Antibody variants against Streptococcus RepA

The target is RepA, a replication-associated protein from Streptococcus. Its site spans helices and neighbouring loops, with a mix of charged, polar and hydrophobic side chains.

Target sequence: MDYCDDYYYYLPKALLFEEEYRDLSPYAIIFYILLLSKKEEAVEMGWVDDDGEIYLAYTREELAGMFGFSTSRITNLKYRLQIADLITVYKHNPLLHQPDRIYVKEL

Starting antibody Fv: VH: QVQLQESGPGLVKPSQTLSLTCSFSGFSLSAPDTDAGWIRQPSGKGLEWLAHIYWRDSKRYNPSLKSRLTISKDTSKNQVSLKITSVTAADTAVYFCAHGDEDSDLYDYWGQGTLVTVSS VL: DIQMTQSTSSLSASVGDRVTITCRASQSINNILNWYQQKPGKAVKLLIYYADELQSGVPSRFSGSGSGTDYTLTISSLQQEDFATYFCQQERRYPLTFGQGTKLEIK

Backbone model:
């Protein structure tokens, strides 16, 4: 399913109209759309787990740089989207030195 | 500098309605992504979340008290209020209001709390 | 509802000690966990959010860790001002819920 093209990101109408998303801020909605658009790139990066599920493995700093947000805003937005069940974040194990894995739910 | 101050009646008789007000300074409640909540703590006990109000006025309530709770805000006065109907001695507690910053539900700024005693 | 359990209600320690406070959730909360400090007569203070993120202005002797259902707050070298009650809180699901608290007392 395409979530963007060369000129537009697609906004799922559910984010604006469904009760379960009524608490999302404009920044959280934009952040979700941007994450969703990165799933094609994630496949090219080899970010597919053993069950075939696509995940994003950008660091907080990389996300901040790509989207023009502070690292603390990235942390808070990841938190907000998880509460809304739009993403699941698996925290890295410090002993393994791996970035967090972000699984983005498709609507 | 964000500051929160609770205001309440101190003493309330059983079966009455408890009304609490939280006054905010250092930011505007009409600003996007400004949230607020109420938490209480009975003497010597843990914290109990009561209610949350989002900047677009959607609301969440603790289901154990839902039918008795009303949270509201008055952006012209920069205030958030909580009402608890039909109070009993079990509602005796210190009541806190709290605020989260932009894009967060985190309660990172709390008031000092106001004691409410329910006694006949 | 997600229950948060702090199995230790009171803990005695001396200045300079390393202290660990534990918190368990009744189901996985995927690191959506905060730690708070409470002292009598003072506003509650957020210490750690998202399980291991240090809030601005909190001393680096505080740290958080854990995943899934099991989380810890660590104070690496206890100071006189750290004697207080500590609460964990989950924000994965409404209703938001707190642990019962762990009171840290002077030995």
């Amino acid at each position: 399913m395409d979530y963007c093209d060369d000129y537009y990101y697609y906004l799922p109408k559910a984010l604006l109209f469904e009760e379960e998303y009524r608490d999302l801020s404009p920044y959280a909605i934009i952040f979700y759309i941007l994450l969703l658009s990165k799933k094609e790139e994630a496949v090219e990066m080899g970010w597919v787990d053993d069950d075939g599920e696509i995940y994003l493995a950008y660091t907080r700093e990389e996300l901040a740089g790509m989207f023009g947000f502070s690292t603390s805003r990235i942390t808070n937005l990841k938190y907000r989207l998880q509460i809304a069940d739009l993403i699941t974040v698996y925290k890295h194990n410090p002993l393994l030195h791996q970035p967090d894995r972000i699984y983005v739910k498709e609507l | 500098q964000v500051q929160l101050q609770e205001s309440g009646p101190g003493l309330v008789k059983p079966s009455q309605t408890l009304s609490l007000t939280c006054s905010f300074s250092g930011f505007s409640l009409s600003a996007p992504d400004t949230d607020a909540g109420w938490i209480r703590q009975p003497s010597g006990k843990g914290l109990e979340w009561l209610a949350h109000i989002y900047w677009r006025d959607s609301k969440r309530y603790n289901p154990s008290l839902k039918s008795r709770l009303t949270i509201s805000k008055d952006t012209s006065k920069n205030q958030v209020s909580l009402k608890i109907t039909s109070v009993t001695a079990a509602d005796t507690a210190v009541y806190f209001c709290a605020h989260g910053d932009e894009d967060s539900d985190l309660y990172d700024y709390w008031g000092q709390g106001t004691l409410v005693t329910v006694s006949s | 509802d997600i229950q948060m359990t702090q199995s230790t209600s009171s803990l005695s320690a001396s200045v300079g000690d390393r202290v660990t406070i534990t918190c368990r959730a009744s189901q996985s909360i995927n690191n959506i966990l905060n730690w708070y400090q409470q002292k009598p007569g003072k506003a509650v203070k957020l210490l750690i959010y998202y399980a291991d993120e240090l809030q601005s202005g909190v001393p680096s002797r505080f740290s958080g860790s854990g995943s899934g259902t099991d989380y810890t707050l660590t104070i690496s070298s206890l100071q006189q001002e750290d004697f207080a009650t500590y609460f964990c809180q989950q924000e994965r699901r409404y209703p938001l819920t707190f642990g019962q608290g762990t009171k840290l007392e002077i030995k």

Residues are numbered sequentially along each chain, not by an antibody scheme. All structures and binding outcomes here come from computational prediction rather than measurement. Each mutant is made from, and compared with, the running best, initially the starting Fv.

1. What does light D52→P do in CDR-L2?

Result: Predicted binding is stronger, and this becomes the running best. The salt bridge to target K91 goes, while heavy P32 and D33 settle against target P26 and Y27. Proline makes no lasting contact itself, so the benefit may be indirect.

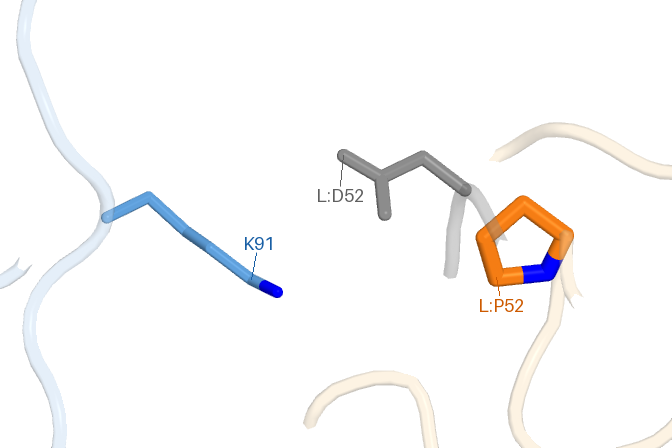
Light D52→P near target K91, with the old side chain gray, the new one orange and the target blue. In every panel, a dashed line is a polar contact in that particular model; only those that persist from model to model count as bonds in the text.

2. How does heavy D103→Q + light I32→Q fare?

Result: Predicted affinity is far lower, and both swaps are dropped. Heavy D103 had paired with target R73, and light I32 had rested on target Y79 and I83. The mutant cannot be placed reliably on the target; losing either the charge or the hydrophobic surface could be responsible.

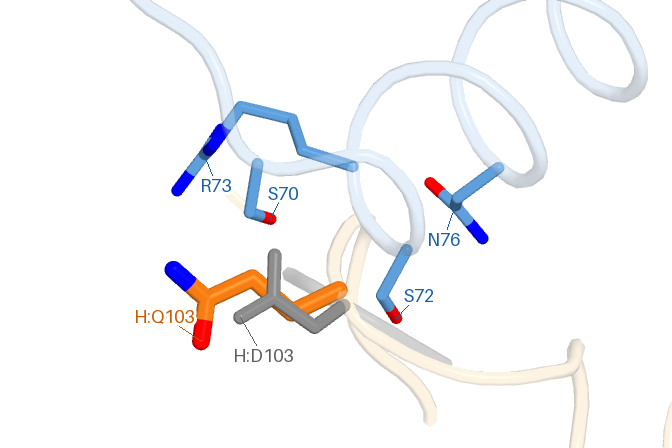
Heavy D103→Q with target S70, S72, R73 and N76.

3. What follows from heavy L106→F in CDR-H3?

Result: Computed binding goes down sharply, so leucine stays. It only grazes target R80, yet with phenylalanine the complex has no dependable modelled arrangement. The contacts do not explain so large a loss.

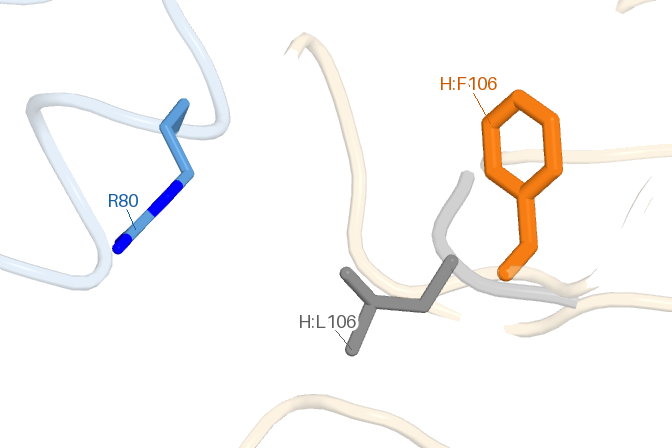
Heavy L106→F with target R80.

4. What is the effect of heavy D35→I + heavy D105→G?

Result: The predicted effect is positive, and both swaps carry forward. In the running best, heavy D35 has no stable contact and heavy D105 only brushes target R80. Neither replacement engages the target, but light R92 and Y94 gain hydrogen bonds to the target's Q82 backbone and D23, respectively. Shedding little-used charges may let the loops settle differently.

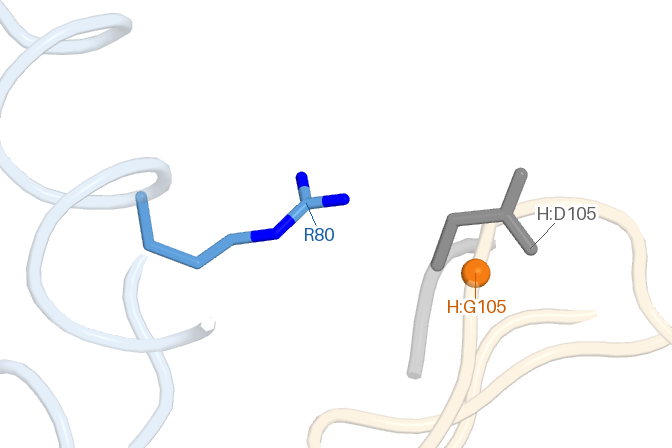
Heavy D105→G with target R80.

5. How does heavy R56→H + light Y49→S compare?

Result: Predicted binding is weaker, and the pair is discarded. Histidine replaces arginine's glancing contacts with a hydrogen bond to the target R22 backbone, while serine gives up a faint touch on target N76. Light Y94 loses its bond to target D23 as heavy Y54 gains one. Neither swap can be blamed alone.

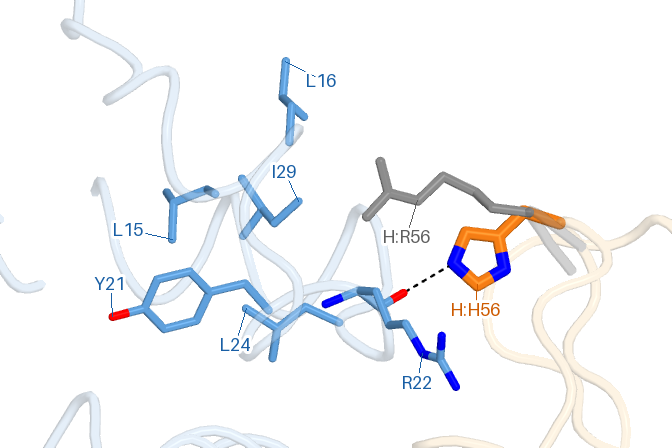
Heavy R56→H with target L15, L16, Y21, R22, L24 and I29.

6. What happens with heavy Y107→F + light L96→Q?

Result: Predicted affinity is about the same, and the running best stands. Neither CDR3 position holds a target contact before or after, which probably accounts for the indifference.

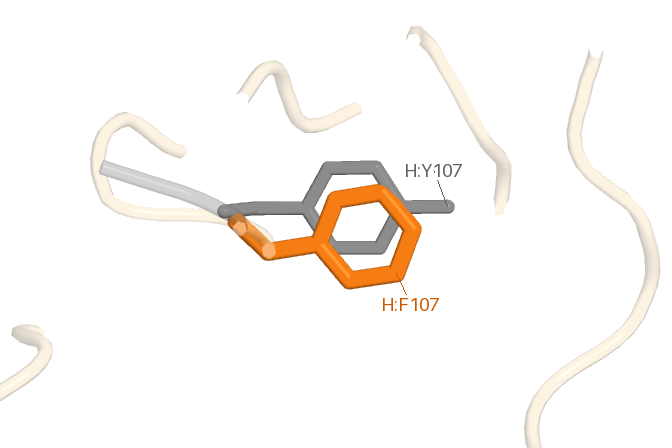
Heavy Y107→F, with no target residue close enough to draw.

7. What does light Y49→Q + light P52→D do?

Result: The pair is predicted to improve binding and is kept. At framework position 49, glutamine hydrogen-bonds to target N76, which tyrosine only skimmed. Aspartate restores the bridge to target K91, and heavy E102 gains one to target R73. Since removing light D52 was favorable earlier, glutamine may be the useful part, but no mutant isolates it.

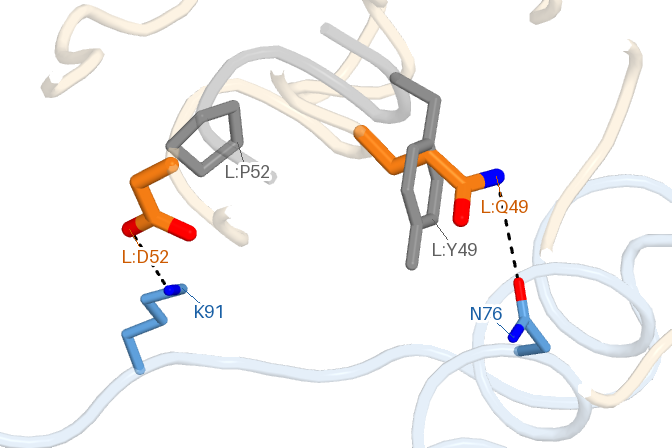
Light Y49→Q + light P52→D with target N76 and K91.

8. Where does heavy D33→H + light Y50→Q lead?

Result: The predicted effect is strongly negative, and neither swap is kept. Histidine lies along target S25 to Y27 but lacks aspartate's salt bridge to target R73. Glutamine still meets target Y79, but trades tyrosine's hydrogen bond and packing at target N76 for a bond to the T75 backbone. The new contacts seem poor substitutes for the charge and the ring.

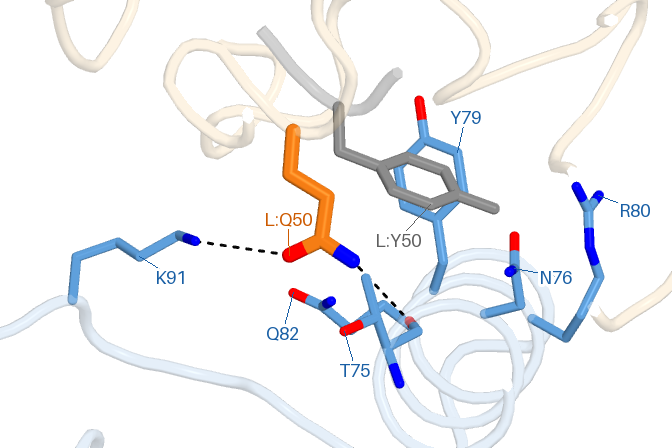
Light Y50→Q with target residues including T75, N76 and Y79.

9. What comes of heavy G105→Q + light Y50→E?

Result: Predicted binding is much weaker, so the running best holds. Glutamate bridges to target K91 but abandons target N76, while glutamine hardly reaches the target. Heavy E102 also loses its bridge to target R73. Together with mutant 8, this suggests that light Y50 matters, though each mutant includes another swap.

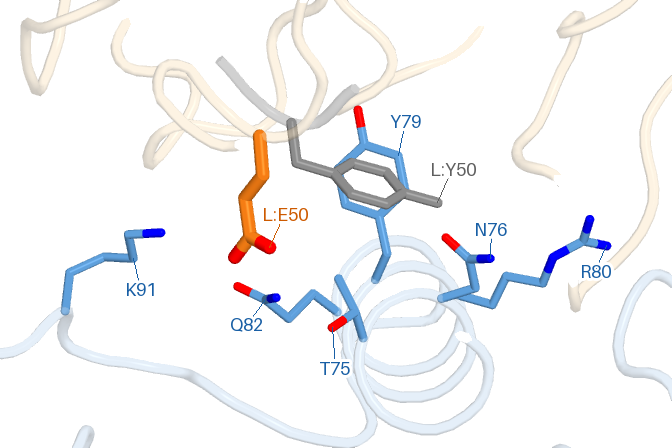
Light Y50→E with target residues including N76, Y79 and K91.

10. How does heavy S58→Q fare in CDR-H2?

Result: Computed binding holds level, and serine stays. Glutamine still leans on target R22 but drops the hydrogen bond to target D23, which therefore appears dispensable.

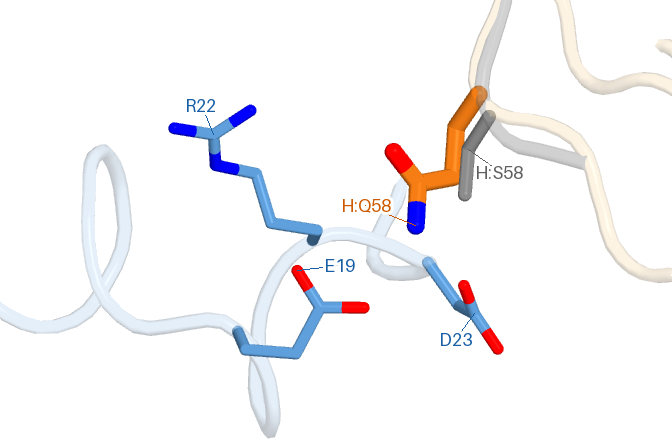
Heavy S58→Q with target E19, R22 and D23.

11. What does light R93→H do in CDR-L3?

Result: The predicted effect is neutral, and the swap is not adopted. A salt bridge to target D85 disappears, perhaps cheaply because neighbouring light R92 can pair with the same aspartate.

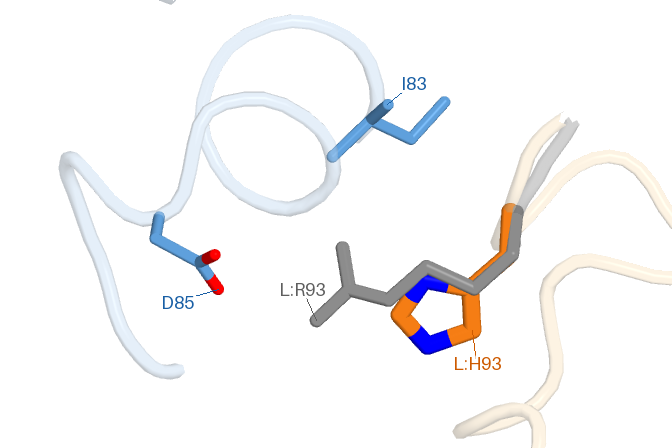
Light R93→H with target I83 and D85.

12. What is the effect of heavy Y54→L + light Y94→H?

Result: Predicted affinity is higher, making this the running best. Leucine sits against target D23 as tyrosine did, while histidine gives up light Y94's hydrogen bond to it. Light R92 and R93 gain bonds to the target backbone at Q82 and I83, so the smaller side chains may help CDR-L3 seat itself.

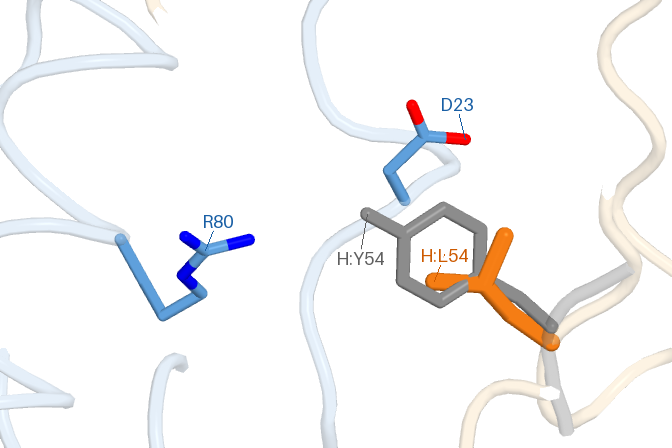
Heavy Y54→L with target D23 and R80.

13. What follows from light I32→V in CDR-L1?

Result: Predicted binding is essentially unchanged, and isoleucine remains. Valine covers target Y79 and I83 too, suggesting that either branched hydrophobic side chain suits this patch.

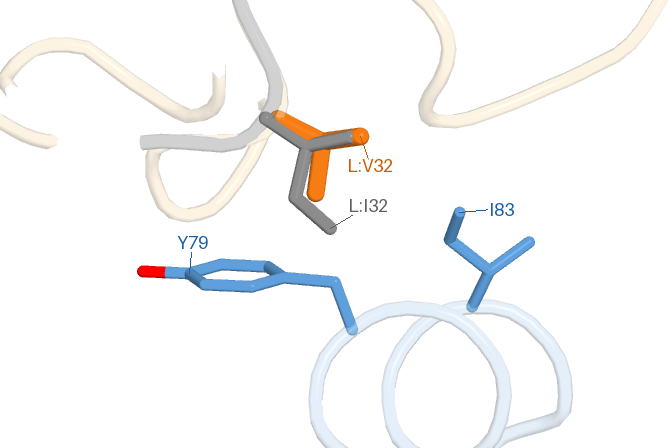
Light I32→V with target Y79 and I83.

14. How does heavy D33→G + heavy L54→Y compare?

Result: This mutant is predicted to impair binding and is set aside. Glycine forfeits the packing against target Y27 and the bridge to target R73. Tyrosine adds a hydrogen bond to target D23, and heavy D103 picks up target R73, apparently without making up the difference. As in mutant 8, the evidence for heavy D33 is suggestive only.

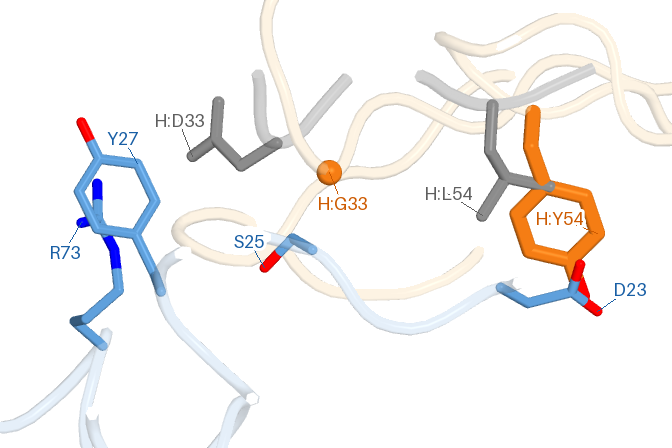
Heavy D33→G + heavy L54→Y with target D23, S25, Y27 and R73.

15. What happens with light Q49→L + light H94→R?

Result: Computed binding barely moves, and neither swap carries forward. Light Q49 now only brushes target N76, as does leucine. Arginine forms a salt bridge with target D23, possibly offset by heavy P32 and E102 losing packing contacts.

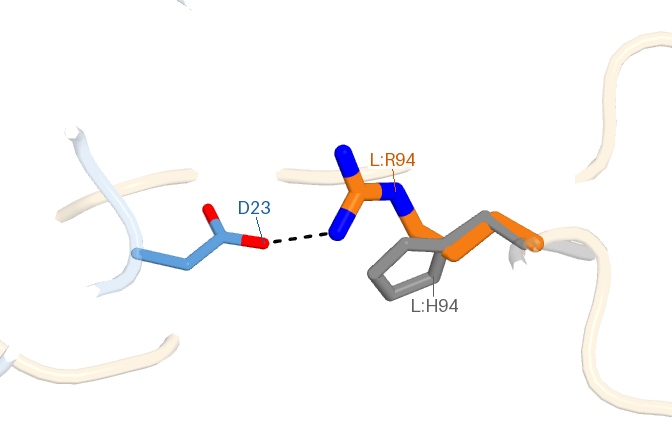
Light H94→R with target D23.

16. What comes of heavy D103→F + heavy L106→Y?

Result: Predicted affinity is lower, and the pair is dropped. The rings lie against target R73 and R80, respectively, but heavy D103's hydrogen bonds to target S70 and S72 vanish, as does heavy E102's bridge to target R73. Aromatic bulk may disturb this polar network.

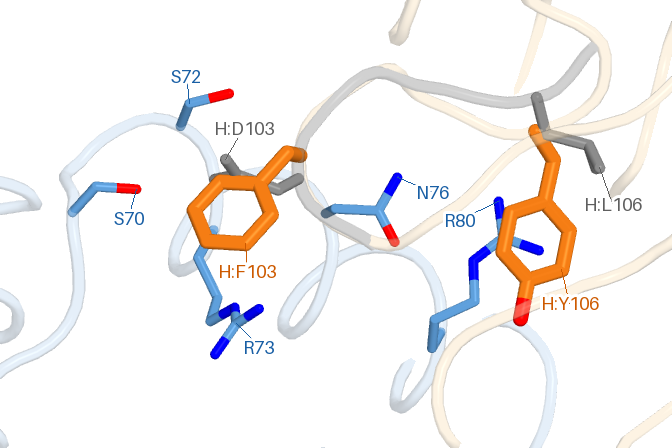
Heavy D103→F + heavy L106→Y with target S70, S72, R73, N76 and R80.

17. What does heavy K59→R do in CDR-H2?

Result: Predicted binding is comparable, so lysine stays. Its backbone hydrogen bond to target R22 is lost, but heavy R56 gains bonds to the target backbone at L15 and Y21, which may compensate.

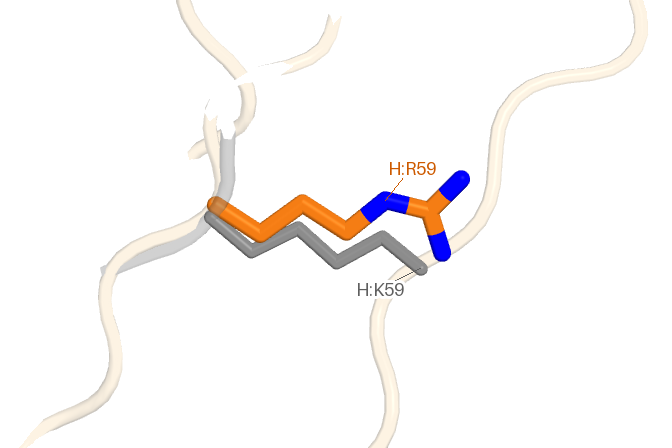
Heavy K59→R, with no target residue near enough to show.

18. How does heavy W55→Y + light N31→V fare?

Result: Predicted affinity is similar, and the running best is retained. Tyrosine preserves the packing against target S25 and P26 without tryptophan's bond to the target L24 backbone, so an aromatic ring may suffice. Light position 31 is peripheral with either residue.

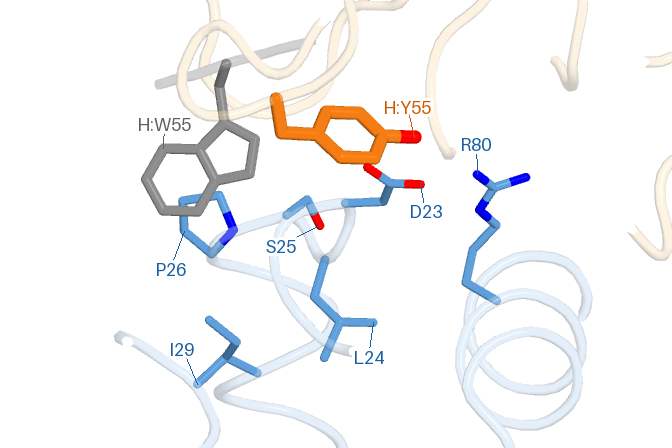
Heavy W55→Y with target residues including L24, S25 and P26.

The overall best is mutant 12, with far stronger predicted binding than the start and a confidently modelled interface. It carries heavy D35→I + Y54→L + D105→G and light Y49→Q + Y94→H.

Final sequence: VH: QVQLQESGPGLVKPSQTLSLTCSFSGFSLSAPDTIAGWIRQPSGKGLEWLAHILWRDSKRYNPSLKSRLTISKDTSKNQVSLKITSVTAADTAVYFCAHGDEDSGLYDYWGQGTLVTVSS VL: DIQMTQSTSSLSASVGDRVTITCRASQSINNILNWYQQKPGKAVKLLIQYADELQSGVPSRFSGSGSGTDYTLTISSLQQEDFATYFCQQERRHPLTFGQGTKLEIK

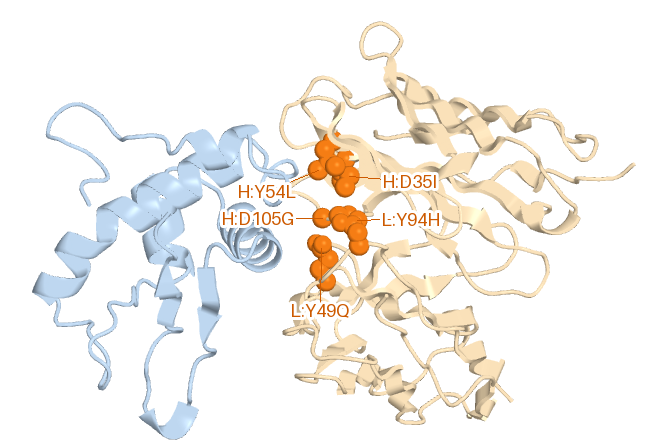
The final complex, with the target pale blue, the binder pale orange and side chains that differ from the start as orange spheres.

Against this target, the predictions favor acidic side chains at heavy 33, 102 and 103, around target R73 and its polar neighbours. They also favor an aromatic ring at heavy 55 over target S25 and P26, tyrosine at light 50 against target N76 and Y79, and a branched hydrophobic residue at light 32 on target Y79 and I83. In CDR-L3, light R92 pairs with target D85, while the charge at light 93 appears optional. Heavy E102 and light R92 are never swapped, so their case rests on contacts alone.

Heavy 58 and 59 tolerate the swaps tried. The predictions argue against aromatic bulk at heavy 106 and, on the less certain evidence of paired swaps, against removing the acids at heavy 33 and 103, replacing light Y50, or making light 32 polar.